Nanobody design against a DUF7674 domain-containing protein

The site on this DUF7674 domain-containing protein from Pseudomonadota posed a mixed chemical problem. Its helices presented a largely hydrophobic surface, together with a stretch rich in glutamate and a segment bearing histidine, glutamine and arginine. A binder had to cover the nonpolar part while leaving the polar groups with hydrogen-bond partners or access to water. All structures and binding changes described here were computational predictions, not experimental observations.

Target sequence: MSTNHQDDLLAELVKIFPEFRAVWEEENEDEEFRSSSLHSVYMSFLPFVAVAHPTQKQWQLLADHLSEAVASGADRENAADTCFLEHLHQVRLNKILRPLLSKAALAYVRV

Starting nanobody: QVQLVESGGGLVQPGGSLRLSCAASGFTKSMGLGGWFRQDPGKEREFVAALLSRNSVTAYADSVKGRFTISRDNAKNTLYLQMNNPKPEDTAVYYCARIGAYYGDGSFKPYLYWGQGTQVTVSS

Folding the sequences together gives this model.
Amino acid sequence: MSTNHQDDLLAELVKIFPEFRAVWEEENEDEEFRSSSLHSVYMSFLPFVAVAHPTQKQWQLLADHLSEAVASGADRENAADTCFLEHLHQVRLNKILRPLLSKAALAYVRV
Amino acid sequence: QVQLVESGGGLVQPGGSLRLSCAASGFTKSMGLGGWFRQDPGKEREFVAALLSRNSVTAYADSVKGRFTISRDNAKNTLYLQMNNPKPEDTAVYYCARIGAYYGDGSFKPYLYWGQGTQVTVSS
């Protein structure tokens, strides 16, 4: 129920970054055209994080979330990799997150 | 090729106002999110303000809350920082940062771009 469900992923991220709920709702106002994938959540989330100026605690919690997503495998791992971890260098977050990630999650982060 | 050009910097008196602009070119879709940062020589770059969503979600550094306002004009692909009641402590080079998430082919390429900076000097 919780590992591949979009609402569960959204709730996890909002717990770390409460402002993301409003961001997600603005980006996905029209339910008829709303994507149900885990990928779409990360695709809205990564640009938000890049400009949100996270606290150190938020960085650690985010890194823990990503490490757990990779460890879960399957759709959770795929979404976290393809729509977040592999793009970290593009948004210049790789230096901040690399020391906080598990070895498995770090393997997806490009330099 | 994406290019960000800051403008609107210069000398301003305490209590006056100034508006910084960050025009983007090279995108075919609406610009993504963005923000403003500032830096004095020899110091770390400091967060000032960000648009966290397309329309309404914003964040501000405590030092500028109530005085500065970030906004966007999508038709002109331009991000603004309205600086009201500036103080000498606001003197810095101001940089905009913007992120593009999608390209015309639908691919997800969330690159973060920086401008070259514009000097703001608040006289004493």

Residues were numbered sequentially along each chain, not by an antibody scheme. Of the nanobody's binding loops, CDR1 placed Leu33 against target Pro47, Phe48 and Val51. CDR2 extended from that patch to target Glu26 and Glu27, while CDR3 covered target Met43, Leu46, Pro47 and parts of the stretch from Cys83 to Arg92. Each mutant was compared with the parent sequence, meaning the best design up to that point.

1. I99V shortened a CDR3 side chain, and the predicted effect was positive. Valine lay against target Pro47, as isoleucine had, while binder Arg54 lost a hydrogen bond to the backbone of target Glu26. The smaller branched side chain may have fitted more comfortably, although the contacts did not explain the gain. This mutant became the parent sequence.

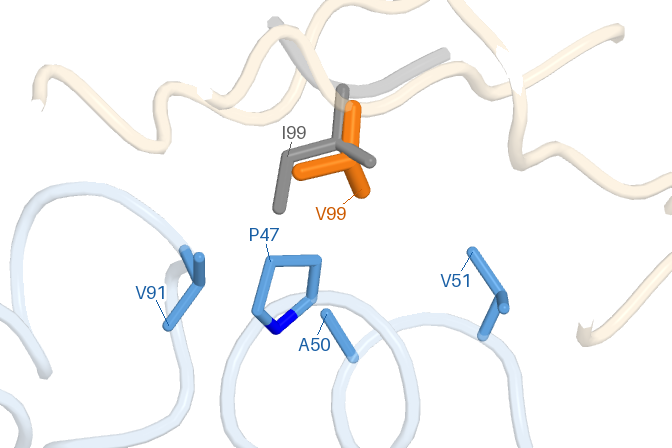
I99V beside target Pro47, Ala50, Val51 and Val91, with the old side chain gray, the new one orange and target residues blue. Here and below, any dashes link polar atoms that lie close in one sampled model; only those that persist from model to model count as bonds in the text.

2. L33M and G34D, both in CDR1, had a strongly negative predicted effect. In the parent, Leu33 covered target Pro47, Phe48 and Val51, and Gly34 grazed Val51. The mutant could not be placed reliably on the target. A carboxylate beside this hydrophobic patch was a plausible cause, but its effect could not be separated from that of the more flexible methionine.

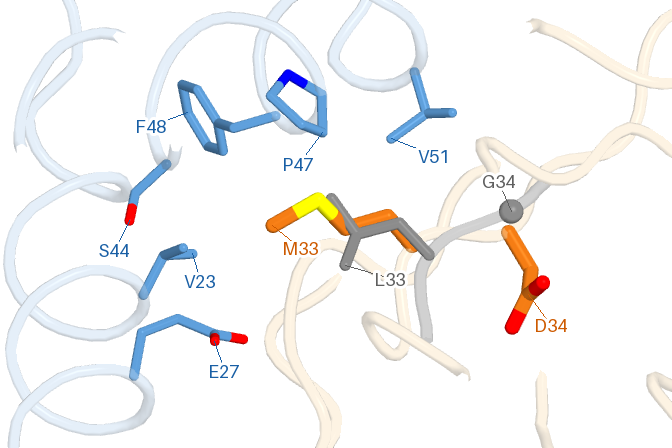
L33M and G34D with target Pro47, Phe48 and Val51.

3. For A50Y in CDR2 with Y111N in CDR3, the predicted effect was strongly negative. Binder Ala50 had rested on target Val51, and Tyr111 on target Gln90; no dependable complex emerged for the mutant. Tyrosine may have crowded a space suited to a methyl group, although the change at position 111 could also have contributed.

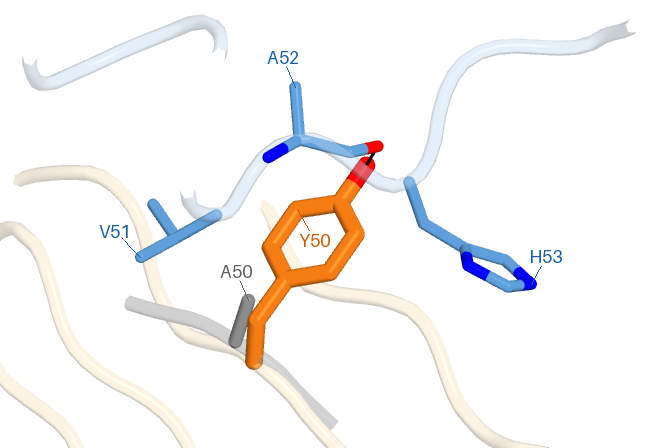
A50Y near target Val51, Ala52 and His53.

4. Y111K was made alone, and its predicted effect was strongly negative. The tyrosine had lain against target Gln90, whereas lysine left the binding arrangement uncertain. A positive charge may have been unwelcome near the target segment that carried Arg92.

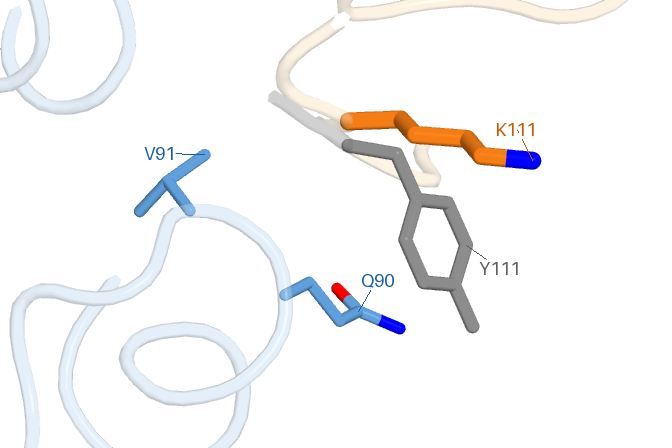
Y111K beside target Gln90 and Val91.

5. S56P in CDR2 produced a large negative predicted effect. Ser56 had hydrogen-bonded to target Glu26 through its backbone and its side chain. Proline offered neither an amide hydrogen nor a hydroxyl, and it restricted the backbone, which probably explained why the mutant had no convincing fit.

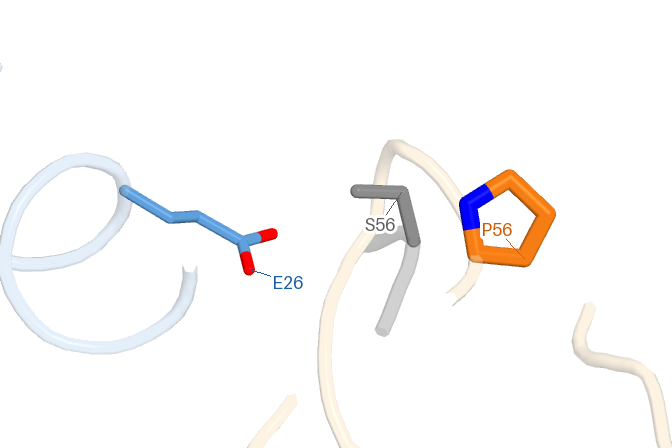
S56P next to target Glu26.

6. S56A, V57F and Y111L were combined, with a strongly negative predicted effect. The mutations removed the hydroxyl that bonded to target Glu26, enlarged the residue resting on target Ala22 and Val23, and replaced the ring beside target Gln90. The new contacts could not be established. Lost hydrogen bonding and crowding against the helix were both reasonable suspects.

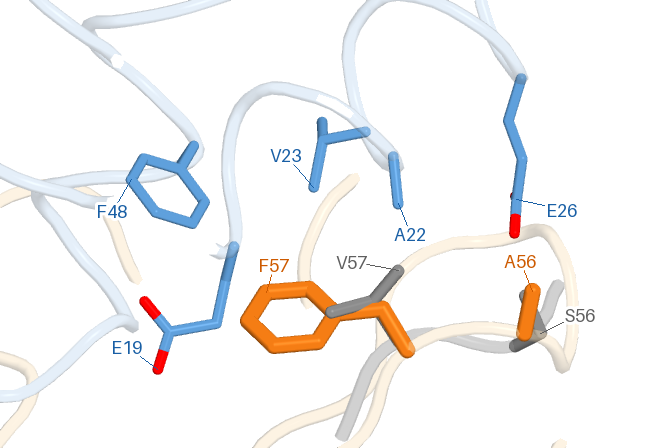
V57F and S56A overlaid on the earlier design's pose, near target Ala22, Val23 and Glu26.

7. With V57I in CDR2 and F108Q in CDR3, the predicted effect was sharply negative. Val57 had touched target Ala22 and Val23, while Phe108 sat among target Met43, Cys83 and His87. No trustworthy arrangement was found afterwards. A polar amide seemed a poor substitute for a ring against sulfur-containing side chains and histidine, though the added bulk at position 57 remained another possible cause.

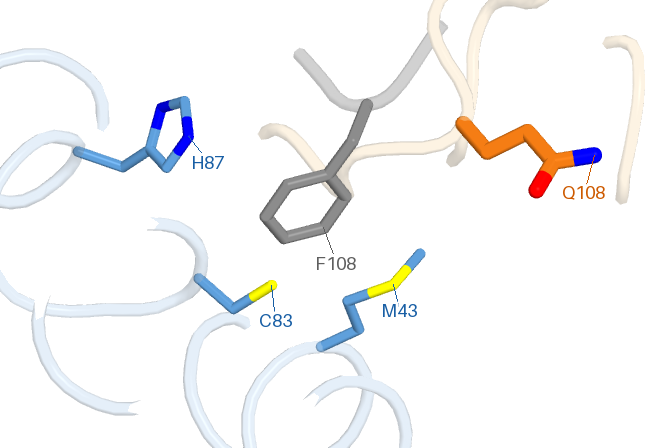
F108Q among target Met43, Cys83 and His87.

8. L52Y and P110W introduced aromatic rings into CDR2 and CDR3, and the predicted effect was strongly negative. Leu52 had fitted against target Phe48, Val51 and Ala52, and Pro110 against target Leu46, His87 and Val91. The mutant's placement was unresolved. Either ring may have been too large for a surface that was already closely covered.

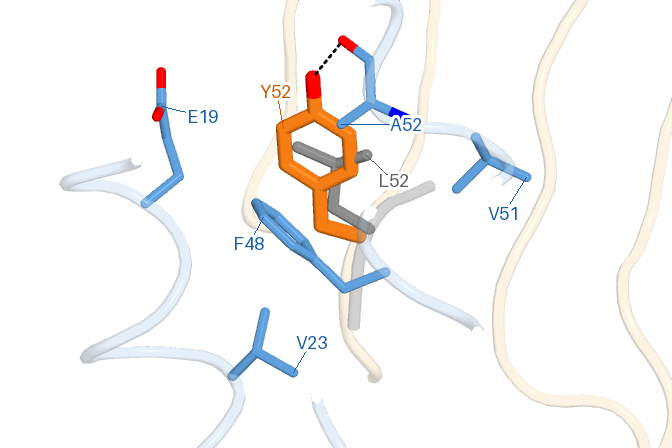
L52Y with target Phe48, Val51 and Ala52.

9. S53R, N55R and V99R together gave a large negative predicted effect. Ser53 and the backbone of Asn55 had hydrogen-bonded to target Glu26, and Val99 had contacted target Pro47. Although arginine could in principle complement the acidic stretch, no reliable complex resulted. Replacing the compact serine beside target Val23, or bringing a charge to Pro47, may have outweighed any attraction.

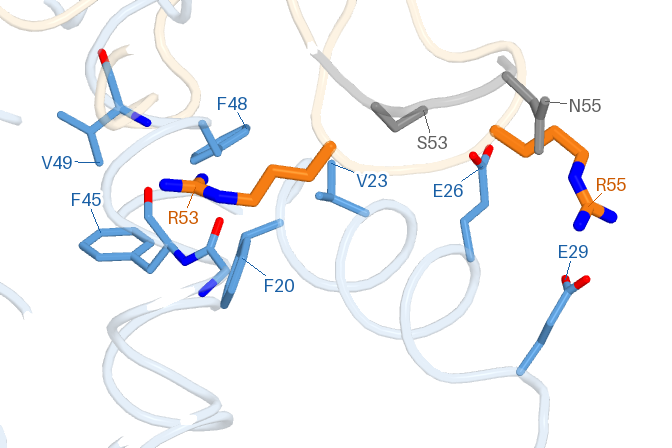
S53R and N55R overlaid on the earlier design's pose, with target Val23, Glu26, Glu29 and Phe48.

10. The predicted effect of G34L, alone in CDR1, was strongly negative. Glycine had only brushed target Val51, yet leucine left the nanobody without a well-defined position on the target. A marginal contact evidently did not imply spare room. Glycine may have been needed for the nanobody's own packing or backbone shape.

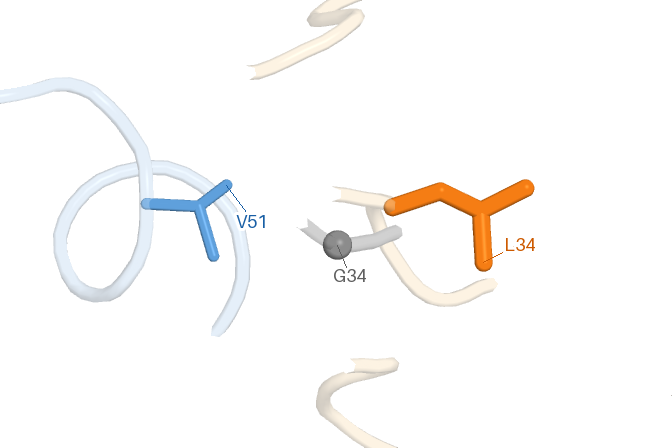
G34L beside target Val51.

11. L52I moved a side-chain branch in CDR2, with a strongly negative predicted effect. Leucine had met target Phe48, Val51 and Ala52, but no contacts could be assigned with confidence to isoleucine. Because these residues shared the same size and similar hydrophobicity, the result suggested a requirement for shape, with branching next to the backbone poorly tolerated.

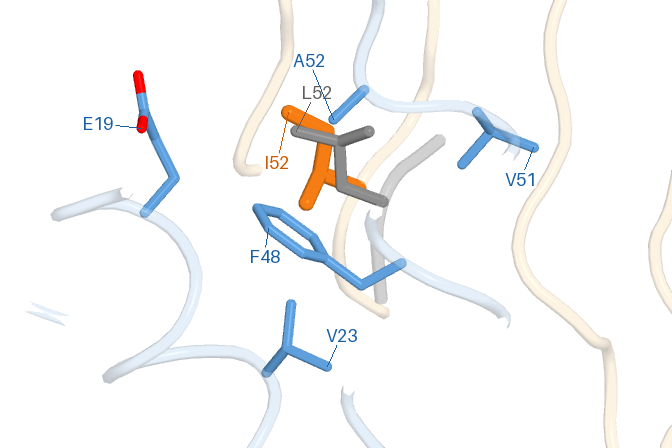
L52I near target Phe48, Val51 and Ala52.

12. P110V and Y111E changed adjacent CDR3 residues, and the predicted effect was positive. Val110 kept proline's contacts with target Leu46, His87 and Val91 and added Gln90, which Glu111 only skimmed. Binder Tyr102 lost contact with target Met43, and Leu112 lost its backbone hydrogen bond to Gln90. Broader packing by valine, or a negative charge in the vicinity of target Arg92, may have compensated, though no salt bridge appeared there. Both mutations were carried into the parent sequence.

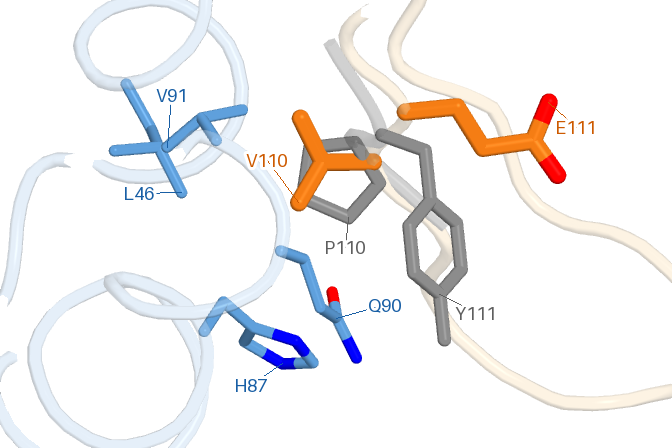
P110V and Y111E with target Leu46, His87, Gln90 and Val91.

13. L33R, V99I and V110S had a strongly negative predicted effect. Leu33 and Val99 had shared the patch around target Pro47 and Val51, while Val110 covered the surface around target Leu46 and Val91. The mutant yielded no credible complex. Charge and polarity at these hydrophobic contacts probably hurt, and the return to Ile99 reversed an earlier favorable change.

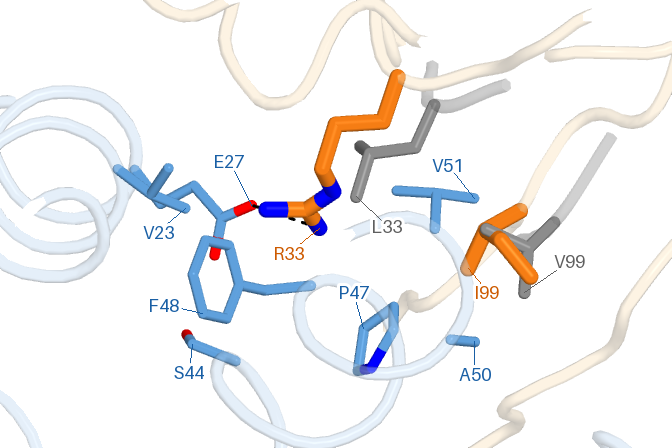
L33R and V99I near target Pro47, Phe48 and Val51.

14. For R54G and N55R in CDR2 with Y103F in CDR3, the predicted effect was about neutral. Positions 54 and 55 retained their backbone hydrogen bonds to target Glu26, suggesting that these did not depend on the original side chains. Arg55 added a salt bridge to target Glu29, and Phe103 settled against target Met43, which tyrosine had scarcely reached. The added contacts brought no net gain, perhaps because glycine loosened the loop or the salt bridge was exposed to water. The parent sequence was retained.

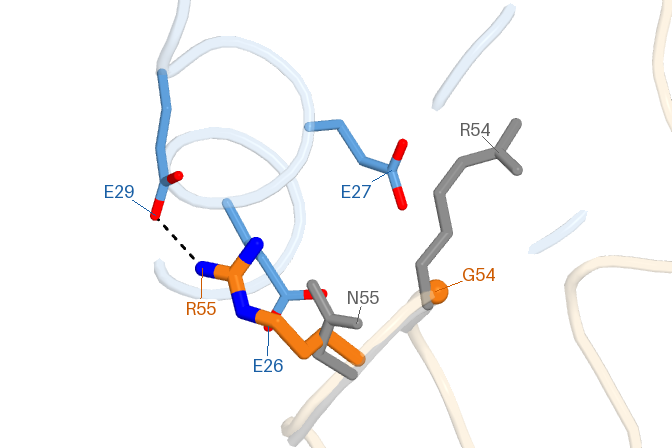
N55R and R54G beside target Glu26, Glu27 and Glu29.

15. L112W enlarged a CDR3 residue, and the predicted effect was negative. Leucine had lain against target Val91 and Arg92. Tryptophan kept Val91, hydrogen-bonded to its backbone and reached target Ala50 and Val51, but gave up Arg92. In CDR2, Arg54 gained a hydrogen bond to the backbone of target Glu26, while Ser56 lost its side-chain bond to Glu26 and Val57 lost contact with target Val23. The large ring may have gained local contacts by shifting the rest of the interface.

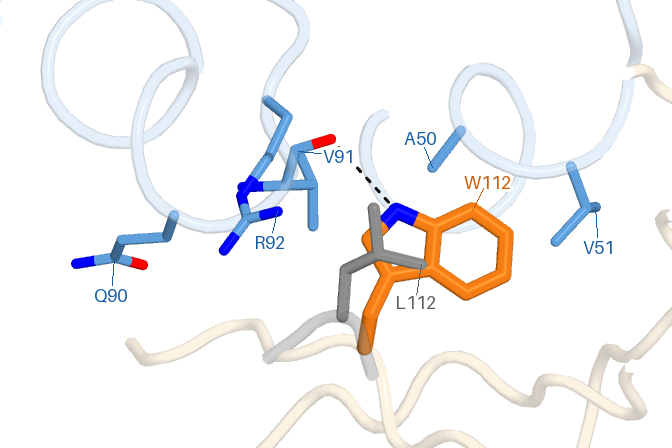
L112W with target Ala50, Val51, Val91 and Arg92.

16. F108L in CDR3 brought a large negative predicted effect. Leucine still touched target Met43, Cys83 and His87, although binder Leu33 lost contact with target Val51. Keeping the same neighbors was therefore not enough. The broad, flat phenyl ring probably filled this site better and may have helped to orient the nanobody.

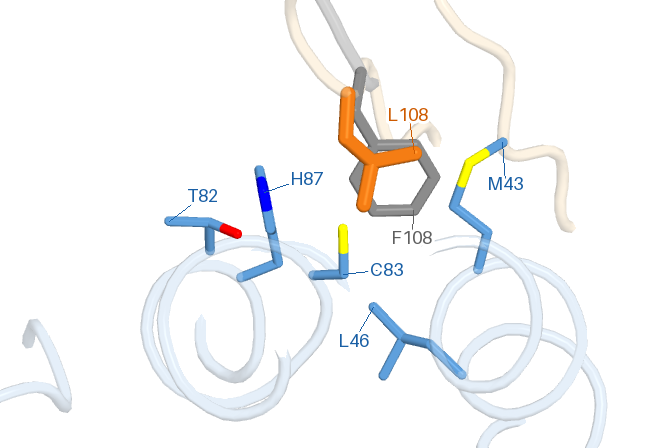
F108L among target Met43, Cys83 and His87.

17. When S56W, Y103I and L112G were made together, the predicted effect was strongly negative. In the parent, Ser56 bonded to target Glu26, Tyr103 lightly touched target Met43, and Leu112 covered target Val91 and Arg92. The mutant had no dependable binding geometry. Losing the serine hydroxyl and the leucine side chain could have weakened separate parts of the interface at once.

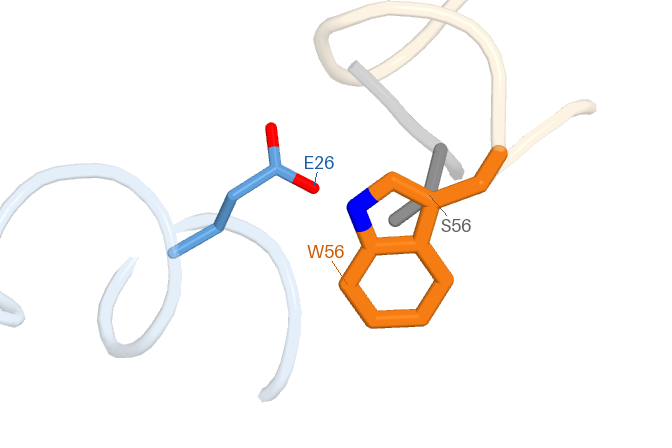
S56W overlaid on the earlier design's pose, beside target Glu26.

18. S53H with V110Y gave a sharply negative predicted effect. Ser53 had sat against target Val23 while bonding to Glu26, and Val110 had met target Leu46, His87, Gln90 and Val91. Neither replacement could be positioned reliably. Both put rings where compact residues had been, so crowding at either site was plausible.

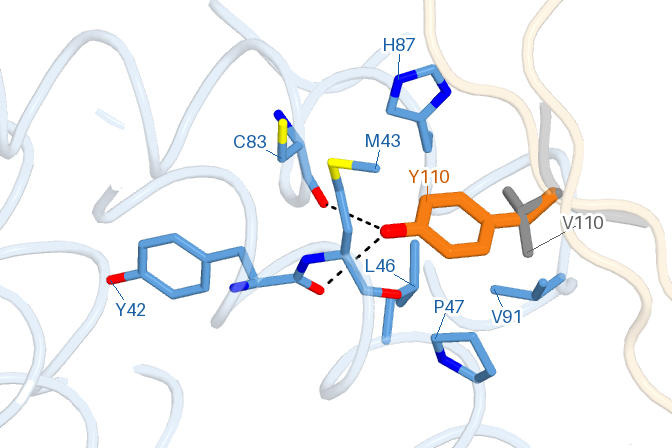
V110Y near target Leu46, His87 and Val91.

19. L33P, N55G and Y103F altered all three loops, and the predicted effect was strongly positive. Pro33 kept leucine's contact with target Pro47 but not those with Phe48 and Val51. Gly55 preserved the backbone hydrogen bond to target Glu26 without asparagine's packing, and Phe103 remained only marginally in contact with target Met43. Elsewhere, binder Leu52 reached target Glu19 and Leu112 recovered its backbone bond to target Gln90, while Arg54 lost its backbone bond to Glu26 and Val110 drew away from target Leu46 and Gln90. These exchanges did not account for so large a gain. Proline may have stiffened CDR1 and glycine may have eased the CDR2 turn, but no mutation was tested alone. All three were kept.

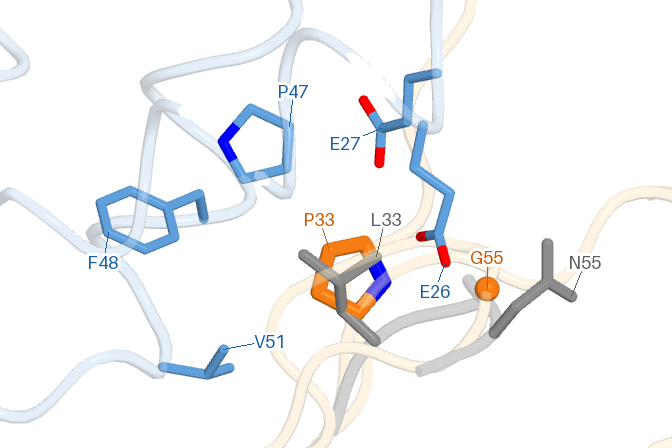
L33P and N55G with target Glu26, Glu27, Pro47, Phe48 and Val51.

The best design was mutant 19, which carried L33P, N55G, I99V, Y103F, P110V and Y111E. Its interface was modelled with confidence, and its predicted binding was far better than that of the starting nanobody.

Final sequence: QVQLVESGGGLVQPGGSLRLSCAASGFTKSMGPGGWFRQDPGKEREFVAALLSRGSVTAYADSVKGRFTISRDNAKNTLYLQMNNPKPEDTAVYYCARVGAYFGDGSFKVELYWGQGTQVTVSS

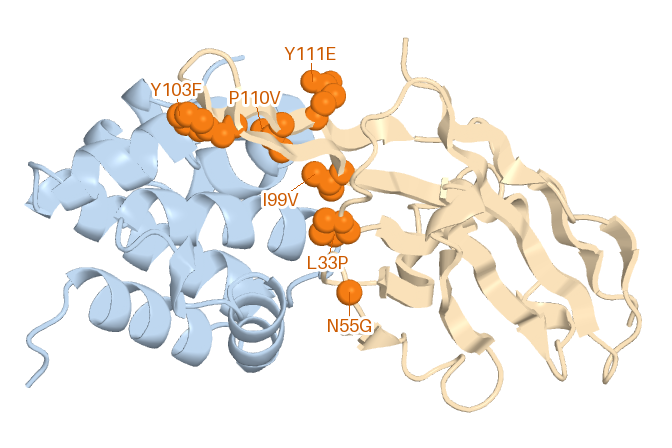
The final complex, with the target pale blue, the binder pale orange and the side chains that differ from the start shown as orange spheres.

At the target's acidic stretch, the predictions favored a CDR2 that addressed Glu26 through the hydroxyls of Ser53 and Ser56 and the backbone at positions 55 and 56. Over the hydrophobic patch, they favored leucine at binder position 52, valine at 99 and glycine at 34, with Pro33 succeeding alongside Gly55 and Phe103. Binder Ala50 and Val57 supplied compact nonpolar contacts, though neither was varied alone. In CDR3, the preferred pattern was aromatic Phe108 against target Met43, Cys83 and His87, the Val110 and Glu111 pair, and Leu112 against target Val91 and Arg92.

The clearest changes to avoid, each unfavorable on its own in the predictions, were G34L, L52I, S56P, F108L, Y111K and, less severely, L112W. Combined mutants also argued, with less certainty, against charges on the hydrophobic patch and against large rings at binder positions 50, 52, 53, 56, 57 and 110. Overall, the predictions favored closely matched side-chain shapes and preserved hydrogen bonding to target Glu26 over added bulk or extra contacts.